Interviewer: The target is an HTH hxlR-type domain-containing protein from Flavobacteriales.
Target sequence: MSQAIAESTELDRIKSNVVCPVELSLRILGGKWRGSILYQLKDGPLRFTELMHAVQDAVVYYKDDDHWLTSKVLSQHLASLIDFELVEKTNAVTNDDAQHYRLTPKGISVMPLLIELFFWGERNY
Starting binder sequence: SDPDAPFRVLAESIAASEGDLEEAERRLEAYRGVLENYLPGNTALLAFINSAIEQVREKIRRQ

Modelled complex:
């Protein structure tokens, strides 16, 4: 049967393979870069290069030769975060006409969790 | 369905906490950053978080 293949989103694939909401949340928020990207957006929208530098500065404290955040890797994670409806692009930043990335309402709702994870991690490890 | 409720509940809990006060202040300031930059129209919640920060700062000054 040759029907047009409906593309499943990354989110759809994760949801089809996960039952526990905790695991679902960790799959959406987890990984080396996604938590840091969201955290750097907590204080407002950022341009792509501003976001890249903010994330690099926050995590390049270990001097890691093969774990540098590139623009391609950032773009891939931003595409995922936009697909998850946690981040969106905007041109509506006051006094700046450039495109920025910002937290969506859903992304804002995640921030209490990420802030608590940040401090729990800092305190315990 | 209140998107502000998690912020208020956590801020109340942190303000009542007797644990690490410097960490509590930093946690509340992180919450304030989100509120100021993404939810500035909710002035009641901002006033609440600022009061919570002052309560923690008062406790620090009394140490």
């Amino acid at each position: 049967m040759s029907q047009a293949i409906a593309e499943s989103t990354e989110l759809d694939r994760i949801k089809s393979n996960v039952v526990c909401p905790v695991e679902l949340s960790l799959r959406i928020l987890g990984g080396k870069w996604r938590g840091s990207i969201l955290y750097q957006l907590k204080d407002g929208p950022l341009r792509f290069t501003e976001l890249m530098h903010a994330v690099q500065d926050a995590v390049v404290y270990y001097k890691d030769d093969d774990h540098w955040l590139t623009s391609k890797v950032l773009s891939q994670h931003l595409a995922s975060l936009i697909d998850f409806e946690l981040v969106e692009k905007t041109n509506a930043v006051t006094n700046d006409d450039a495109q920025h990335y910002r937290l969506t309402p859903k992304g804002i709702s995640v921030m209490p969790l990420l802030i608590e994870l940040f401090f729990w991690g800092e305190r315990n490890y | 369905s209140d998107p502000d409720a998690p912020f208020r509940v956590l801020a109340e809990s942190i303000a009542a906490s007797e644990g690490d006060l410097e960490e509590a202040e930093r946690r509340l300031e992180a919450y304030r950053g989100v509120l100021e930059n993404y939810l500035p129209g909710n002035t009641a919640l901002l006033a609440f978080i600022n009061s919570a920060i002052e309560q923690v700062r008062e406790k620090i000054r009394r140490q």
Every structure and every verdict on binding discussed here comes from computation, not from a laboratory measurement. The first design makes two replacements in the binder's helix 2, R27Y + G33L. How does it compare with the starting binder?

Designer: It is predicted to destabilize the complex strongly, so the starting binder remains the running best. There, binder R27 forms a salt bridge with target E116 and lies against target F119, while G33 only brushes target K42 and D43. With both replacements, the model finds no reliable placement at the interface, so no new contacts can be read. Tyrosine cannot supply arginine's positive charge, which may matter opposite E116, but the pair doesn't show which replacement does the harm.

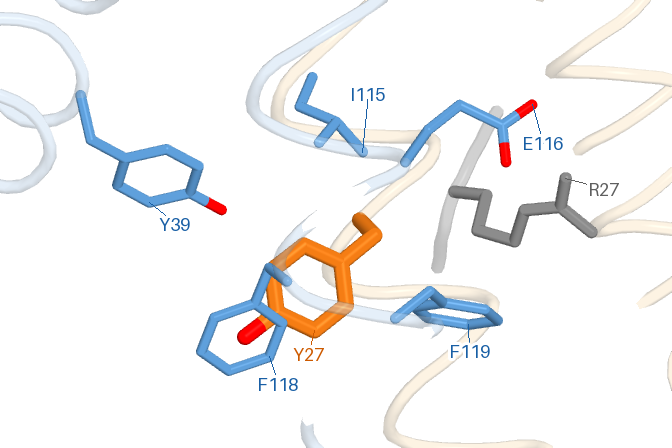
R27Y in close-up, with the old side chain in gray, the new one in orange and target residues in blue, including E116 and F119. Only one of the repeated predictions is pictured each time, with dashes for its possible hydrogen bonds; a bond that most other predictions lack is treated as absent in the text.

Interviewer: Next is G33A + Y38K, also in helix 2, with Y38 at that helix's C-terminal end. What happens?

Designer: A large loss: this design too is predicted to destabilize the complex, and neither replacement is kept. In the running best, the side chain of binder Y38 hydrogen-bonds to the backbone of target L41, G44 and L103. It also touches K42, R102 and I108. The variant has no trustworthy pose, so what K38 would touch is unknown. Lysine has no aromatic ring and brings a positive charge, a plausible handicap in that pocket, though G33A changes at the same time.

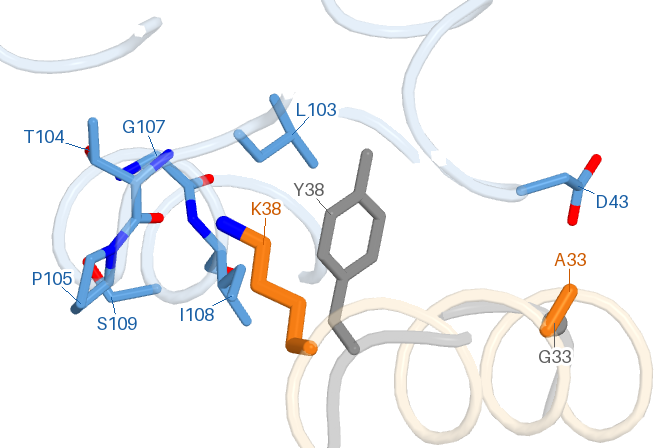
Y38K and G33A, laid onto the earlier design's pose, near target D43, L103 and I108.

Interviewer: R27A + L39M pairs the helix 2 arginine with a leucine in the loop that follows. Where does that land?

Designer: Far below the running best, with the complex predicted to be much less stable. Binder R27 starts with its salt bridge to target E116 and its contact with F119; binder L39 starts against target I108. Once more the modelled interface isn't dependable enough to read new contacts. Alanine is small and uncharged, so it can't replace the salt bridge, which may be part of the problem. L39M can't be judged separately, and both original residues stay.

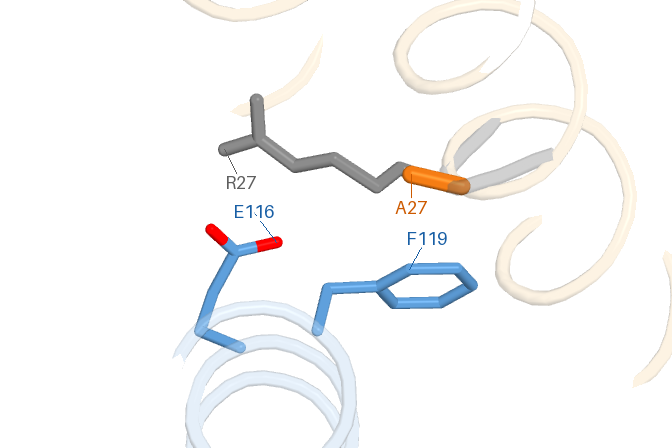
R27A, laid onto the earlier design's pose, with target E116 and F119.

Interviewer: D2E lengthens an acidic side chain near the start of helix 1. Does it change anything?

Designer: Yes, it is predicted to stabilize the complex, and E2 is carried forward in a new running best. The contacts don't give a direct reason, because neither D2 nor E2 has a steady partner on the target. What changes is next door: binder P3 now rests against target P105 and I108. The negative charge is the same, only on a longer side chain, so the gain may be indirect.

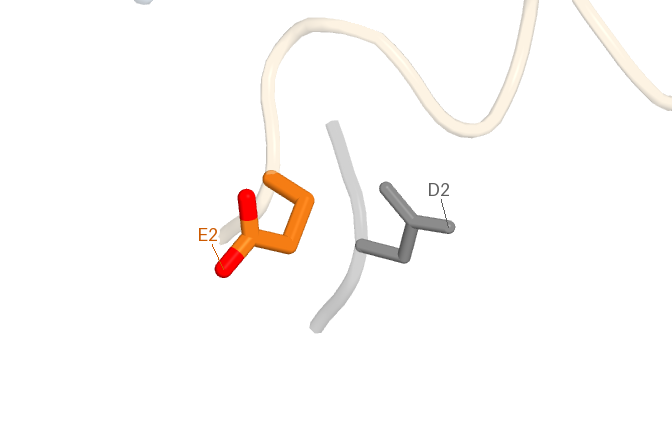
D2E in close-up; no target residue is near enough to be drawn.

Interviewer: The neighbouring residue is replaced next, P3V. What is its effect?

Designer: The complex is again predicted to be more stable, so V3 joins E2 in the running best. Before the replacement, binder P3 touches target P105, I108 and S109. V3 keeps the first two and loses S109. A plausible reading is that a nonpolar valine suits the greasy side of this patch, and that the S109 contact is dispensable here. Proline is nonpolar too, however, so the contacts explain the gain only in part.

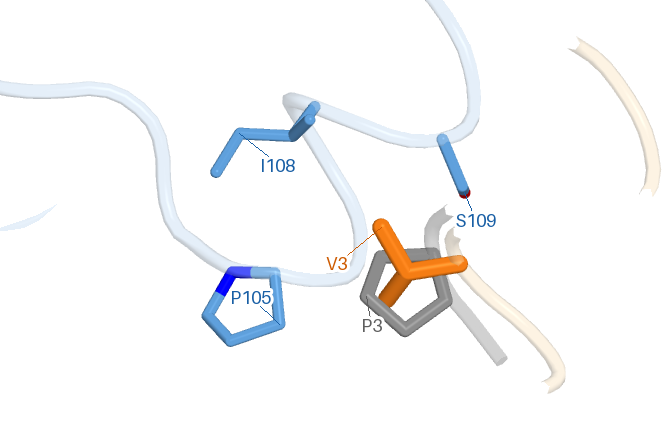
P3V beside target P105, I108 and S109.

Interviewer: Y31L, in the middle of helix 2, exchanges an aromatic residue for an aliphatic one. How does it fare?

Designer: Worse than the running best: it is predicted to destabilize the complex, and Y31 stays. Binder Y31 lies against target P112 and I115 and hydrogen-bonds to target E116. L31 still reaches P112 and I115, but it has no hydroxyl and that hydrogen bond disappears. The likely lesson is that greasy contact alone doesn't fully replace tyrosine. There are small shifts elsewhere too, as binder L10 gains contact with E116 and binder P6 loses S109.

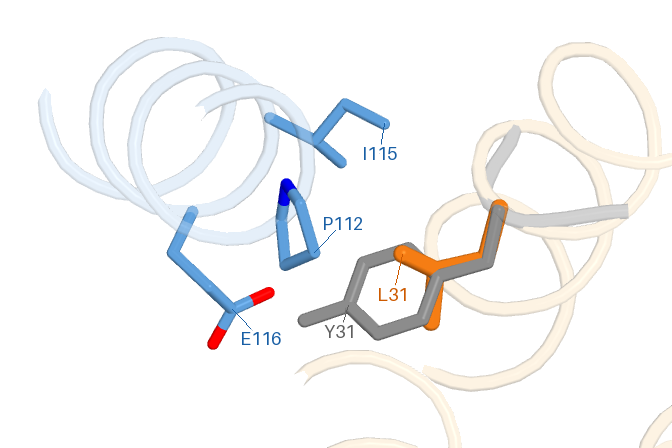
Y31L with target P112, I115 and E116.

Interviewer: In helix 1, L10I keeps the same atoms but moves the branch point. Is that a neutral exchange?

Designer: No, the prediction is a less stable complex, and L10 is retained. Binder L10 sits against target P112, whereas I10 only grazes P112 and E116. The different shape of isoleucine probably fits less well there. Other contacts partly adjust: binder Y31 gains a hydrogen bond to the backbone of P112 and touches E116, and binder N37 reaches G44, while P6 loses S109. Those gains don't rescue the design.

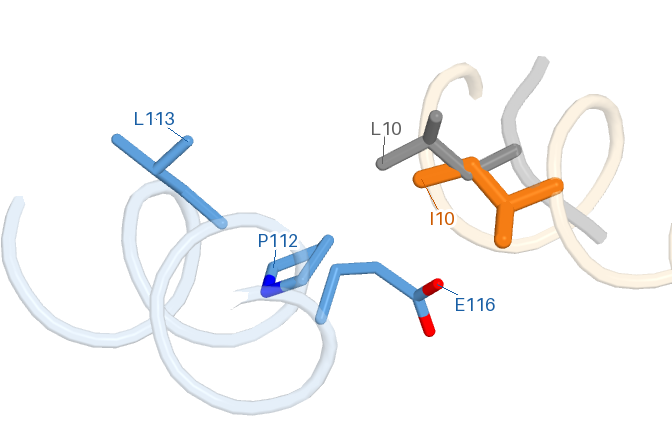
L10I near target P112, L113 and E116.

Interviewer: Y38F removes only a hydroxyl from the tyrosine at the end of helix 2. What does the prediction say?

Designer: It says the complex is heavily destabilized, so Y38 stays. This is a clean comparison, since nothing else changes. Phenylalanine keeps the aromatic ring but cannot make the side-chain hydrogen bonds that Y38 makes to the backbone of target L41, G44 and L103. The model no longer gives a confident interface, so F38's own contacts can't be described. The inference is that the ring is not enough and the hydroxyl is needed.

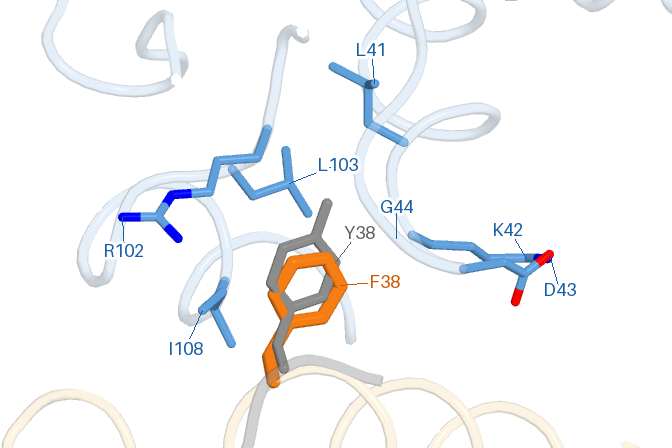
Y38F and the surrounding target residues, among them L41, G44, R102 and L103.

Interviewer: And Y38H, which has a ring that can still hydrogen-bond?

Designer: That is also predicted to destabilize the complex by a wide margin, and it is not kept. This time the contacts can be read. H38 hydrogen-bonds to the backbone of target L41 and K42, but the bonds to G44 and L103 are gone, as is the contact with R102. It still touches K42, G44, L103 and I108. Histidine is smaller than tyrosine, which may leave the site less well filled. Binder R26 also loses a salt bridge with target E122.

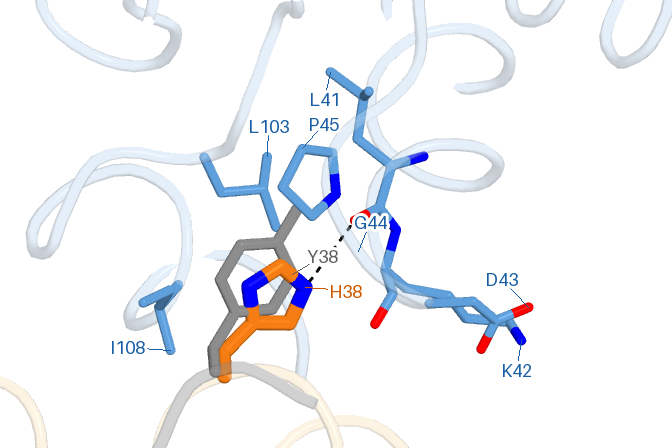
Y38H beside target L41, K42, G44 and L103.

Interviewer: P6R + R27D puts a positive charge into helix 1 and reverses one in helix 2. What is the outcome?

Designer: Strongly destabilizing, by prediction, and both replacements are dropped. In the running best, binder P6 touches target S109 and P112. Binder R27 pairs with target E116 and lies against F119, even though target R123, of like charge, is close. The new design has no dependable pose. D27 would carry the same charge as E116, a plausible source of repulsion, but P6R could contribute just as well.

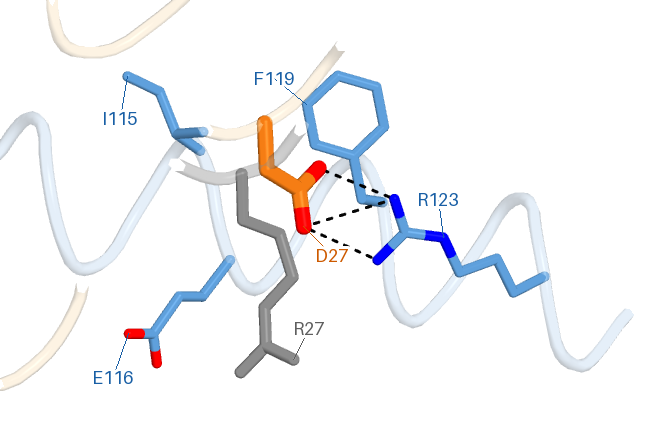
R27D with target E116, F119 and R123.

Interviewer: P6R returns with a different partner, V9L, also in helix 1. What does this pair do?

Designer: It is predicted to make the complex much less stable, and the running best is unchanged. R6 keeps contact with target P112 but loses S109. V9 has no steady target contact, and neither does L9. The surroundings shift: binder V3 gives up P105 and I108 for S109, and binder F7 loses I108. A long, charged arginine may disturb this mostly nonpolar patch, but the two replacements aren't separated.

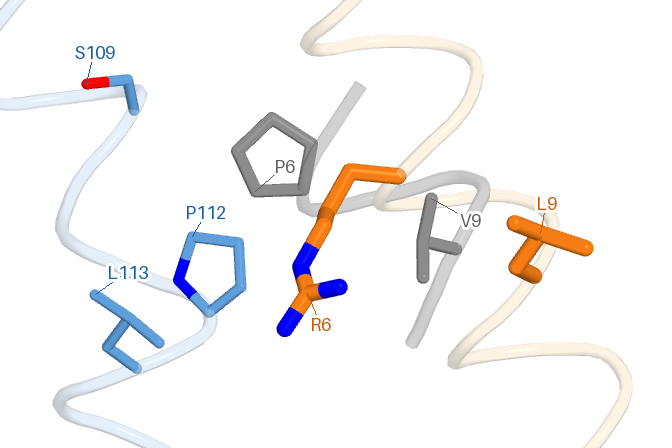
P6R and V9L near target S109, P112 and L113.

Interviewer: T43P lies in helix 3. Does a replacement there register at all?

Designer: It does, as a predicted destabilization of the complex, plain rather than severe, and T43 stays. The contacts don't explain it. Neither T43 nor P43 steadily touches the target, and some contacts elsewhere even increase, with binder L10 and Y31 both meeting target E116. Proline restricts the backbone, so an effect on the binder's own fold is possible, but nothing here demonstrates it.

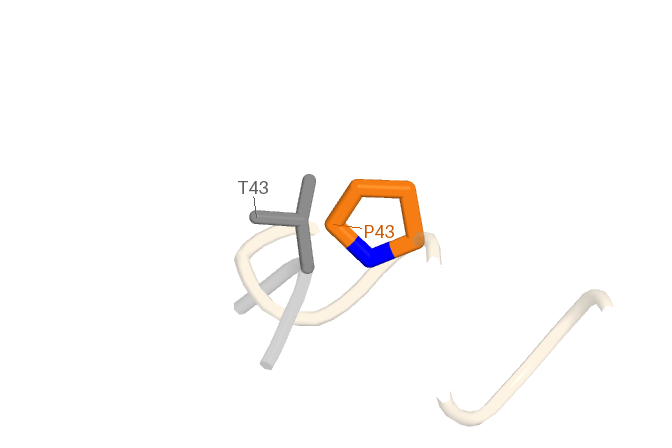
T43P in close-up; no target residue is near enough to be drawn.

Interviewer: R27E is a charge reversal with no second replacement. What does it show?

Designer: A severe predicted loss of stability, so R27 remains. E27 still lies against target F119, but the salt bridge with target E116 is replaced by two negative charges close together. Repulsion is the natural inference, and keeping the F119 contact doesn't make up for it. Nor does having target R123 nearby. Binder V3 also loses P105 and P6 loses S109, while a few contacts appear elsewhere.

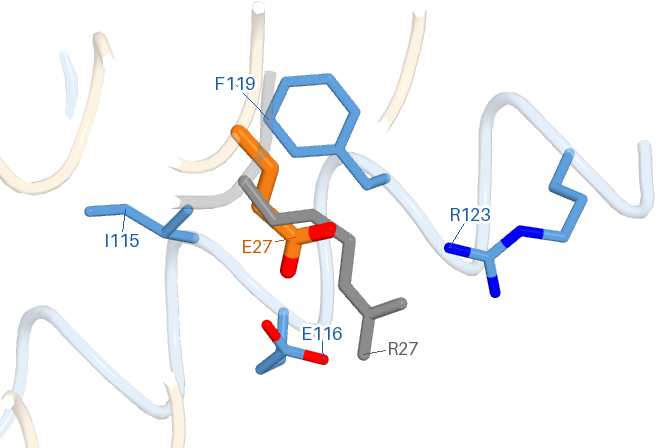
R27E with target E116, F119 and R123.

Interviewer: V34A trims a nonpolar side chain in helix 2. How much does that matter?

Designer: A great deal, according to the prediction: the complex is strongly destabilized and V34 is kept. Binder V34 rests against target K42 and M111. A34 only skims K42, D43 and M111. Alanine is nonpolar too, so the likely difference is size, with the smaller side chain filling the space poorly. No other replacement is involved, which makes the comparison direct.

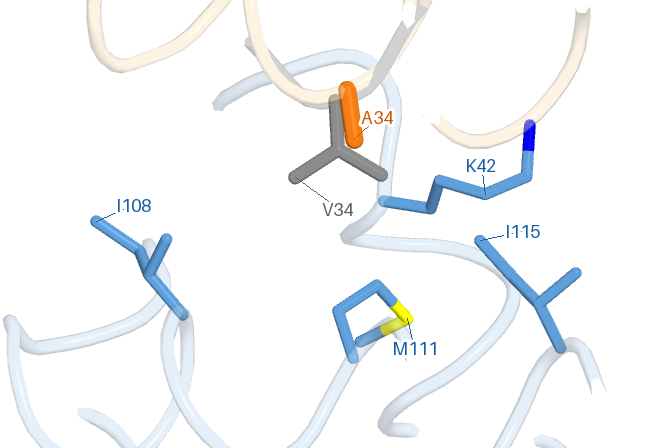
V34A with target K42, I108, M111 and I115.

Interviewer: F7Y + A30L changes helix 1 and helix 2 together. Where does this one come out?

Designer: Ahead of the running best, with the complex predicted to be more stable, so Y7 and L30 are both carried forward. Y7 keeps F7's contacts with target I108 and P112 and adds a side-chain hydrogen bond to the backbone of I108. L30 keeps A30's contact with target I115 and also reaches F119. An added polar group and a larger nonpolar side chain both make sense here, but the credit belongs to the pair. It comes despite losses: binder P6 leaves P112 and R26 loses its salt bridge with E122.

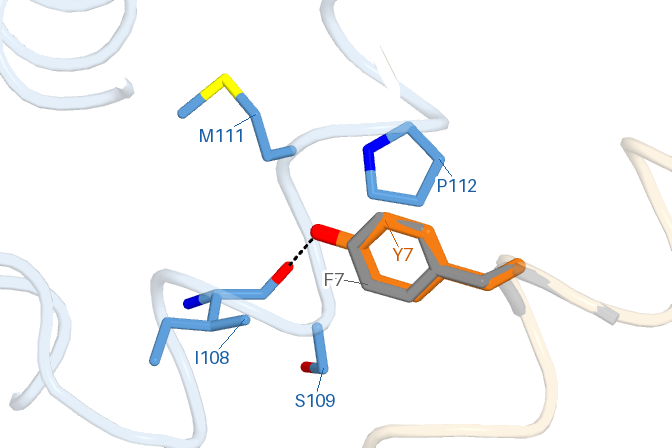
F7Y beside target I108, S109 and P112.

Interviewer: E23I + L30Y makes one helix 2 position nonpolar and another aromatic. What does the prediction show?

Designer: Essentially no change in the stability of the complex, so neither replacement is adopted. Binder E23 has a salt bridge with target R123 and touches F119; I23 touches both but has no charge. Y30 keeps I115 and F119 and adds target Y39 and K42. Meanwhile binder D20 forms a salt bridge with R123, which may offset the loss of E23's. Opposing effects could be cancelling, but the pair can't prove it.

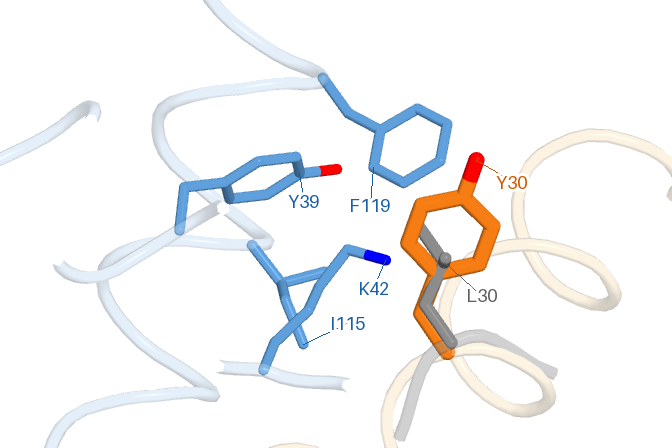
L30Y with target Y39, K42, I115 and F119.

Interviewer: L10I comes back, now with I14V one helical turn further along. What is the result?

Designer: The complex is predicted to be much less stable, and L10 and I14 both stay. The contacts are a poor guide here. I10 touches target P112, L113 and E116, more of the surface than L10 does, while position 14 only skims E116 before and after. Contact evidently isn't the same as good fit, and the cause remains open.

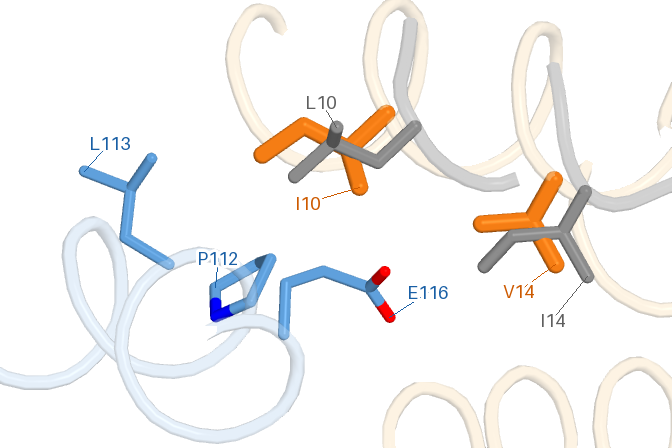
L10I and I14V near target P112, L113 and E116.

Interviewer: And E23L + Y31F, which removes polar groups at two helix 2 positions?

Designer: This is predicted to destabilize the complex strongly, and it is rejected. L23 still touches target F119 and R123 but can't form E23's salt bridge with R123. F31 still touches target P112, I115 and E116 but lacks the hydroxyl that hydrogen-bonds to E116. Losing both polar interactions is a reasonable explanation, though their shares can't be divided.

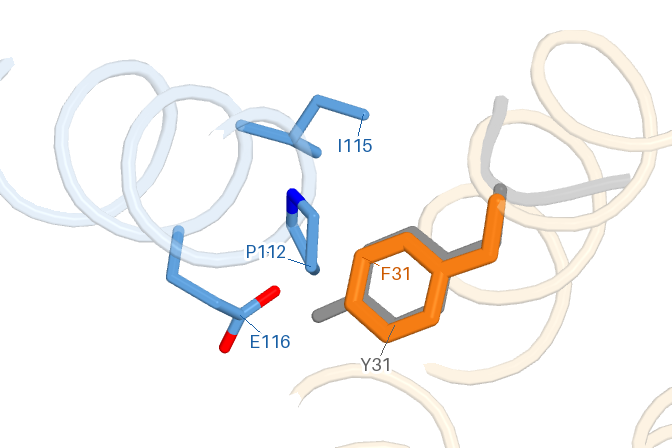
Y31F with target P112, I115 and E116.

Interviewer: Which design stands as the overall best, then?

Designer: The one combining D2E + P3V + F7Y + A30L. It is predicted to bind far better than the starting binder, with a confidently modelled interface.
Final binder sequence: SEVDAPYRVLAESIAASEGDLEEAERRLELYRGVLENYLPGNTALLAFINSAIEQVREKIRRQ

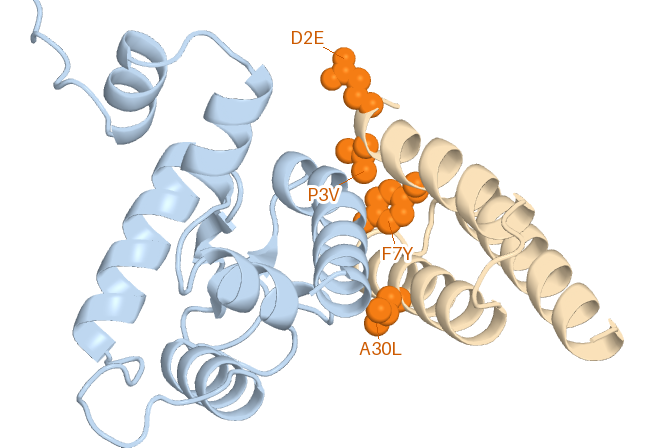
The whole final complex, target in pale blue and binder in pale orange, with the side chains that differ from the start shown as orange spheres.

Interviewer: What does this target want from a binder?

Designer: The predictions favor tyrosine at binder position 38, above all. It meets the target's L41–G44 loop region and the R102–L103 strand, and losing only its hydroxyl is costly. Position 27 favors arginine facing E116: glutamate alone fails badly, and tyrosine, alanine and aspartate fail in pairs. Position 34 favors a side chain larger than alanine against M111.

Along the target's P112–E116 stretch, leucine is preferred to isoleucine at position 10, and tyrosine to leucine at 31. Phenylalanine at 31 was tested only with E23L, so it is less certain. Near P105 and I108, valine at 3 is favored, and tyrosine at 7 does well together with leucine at 30. Since E23I + L30Y is neutral, positions 23 and 30 may have some latitude.

What to avoid is a negative charge facing E116, a trimmed side chain at 34, or a position 38 without tyrosine's hydroxyl. Arginine at position 6 looks unpromising, but it was never tested alone. The effects of D2E and T43P also warn that a residue can matter in these predictions without touching the target.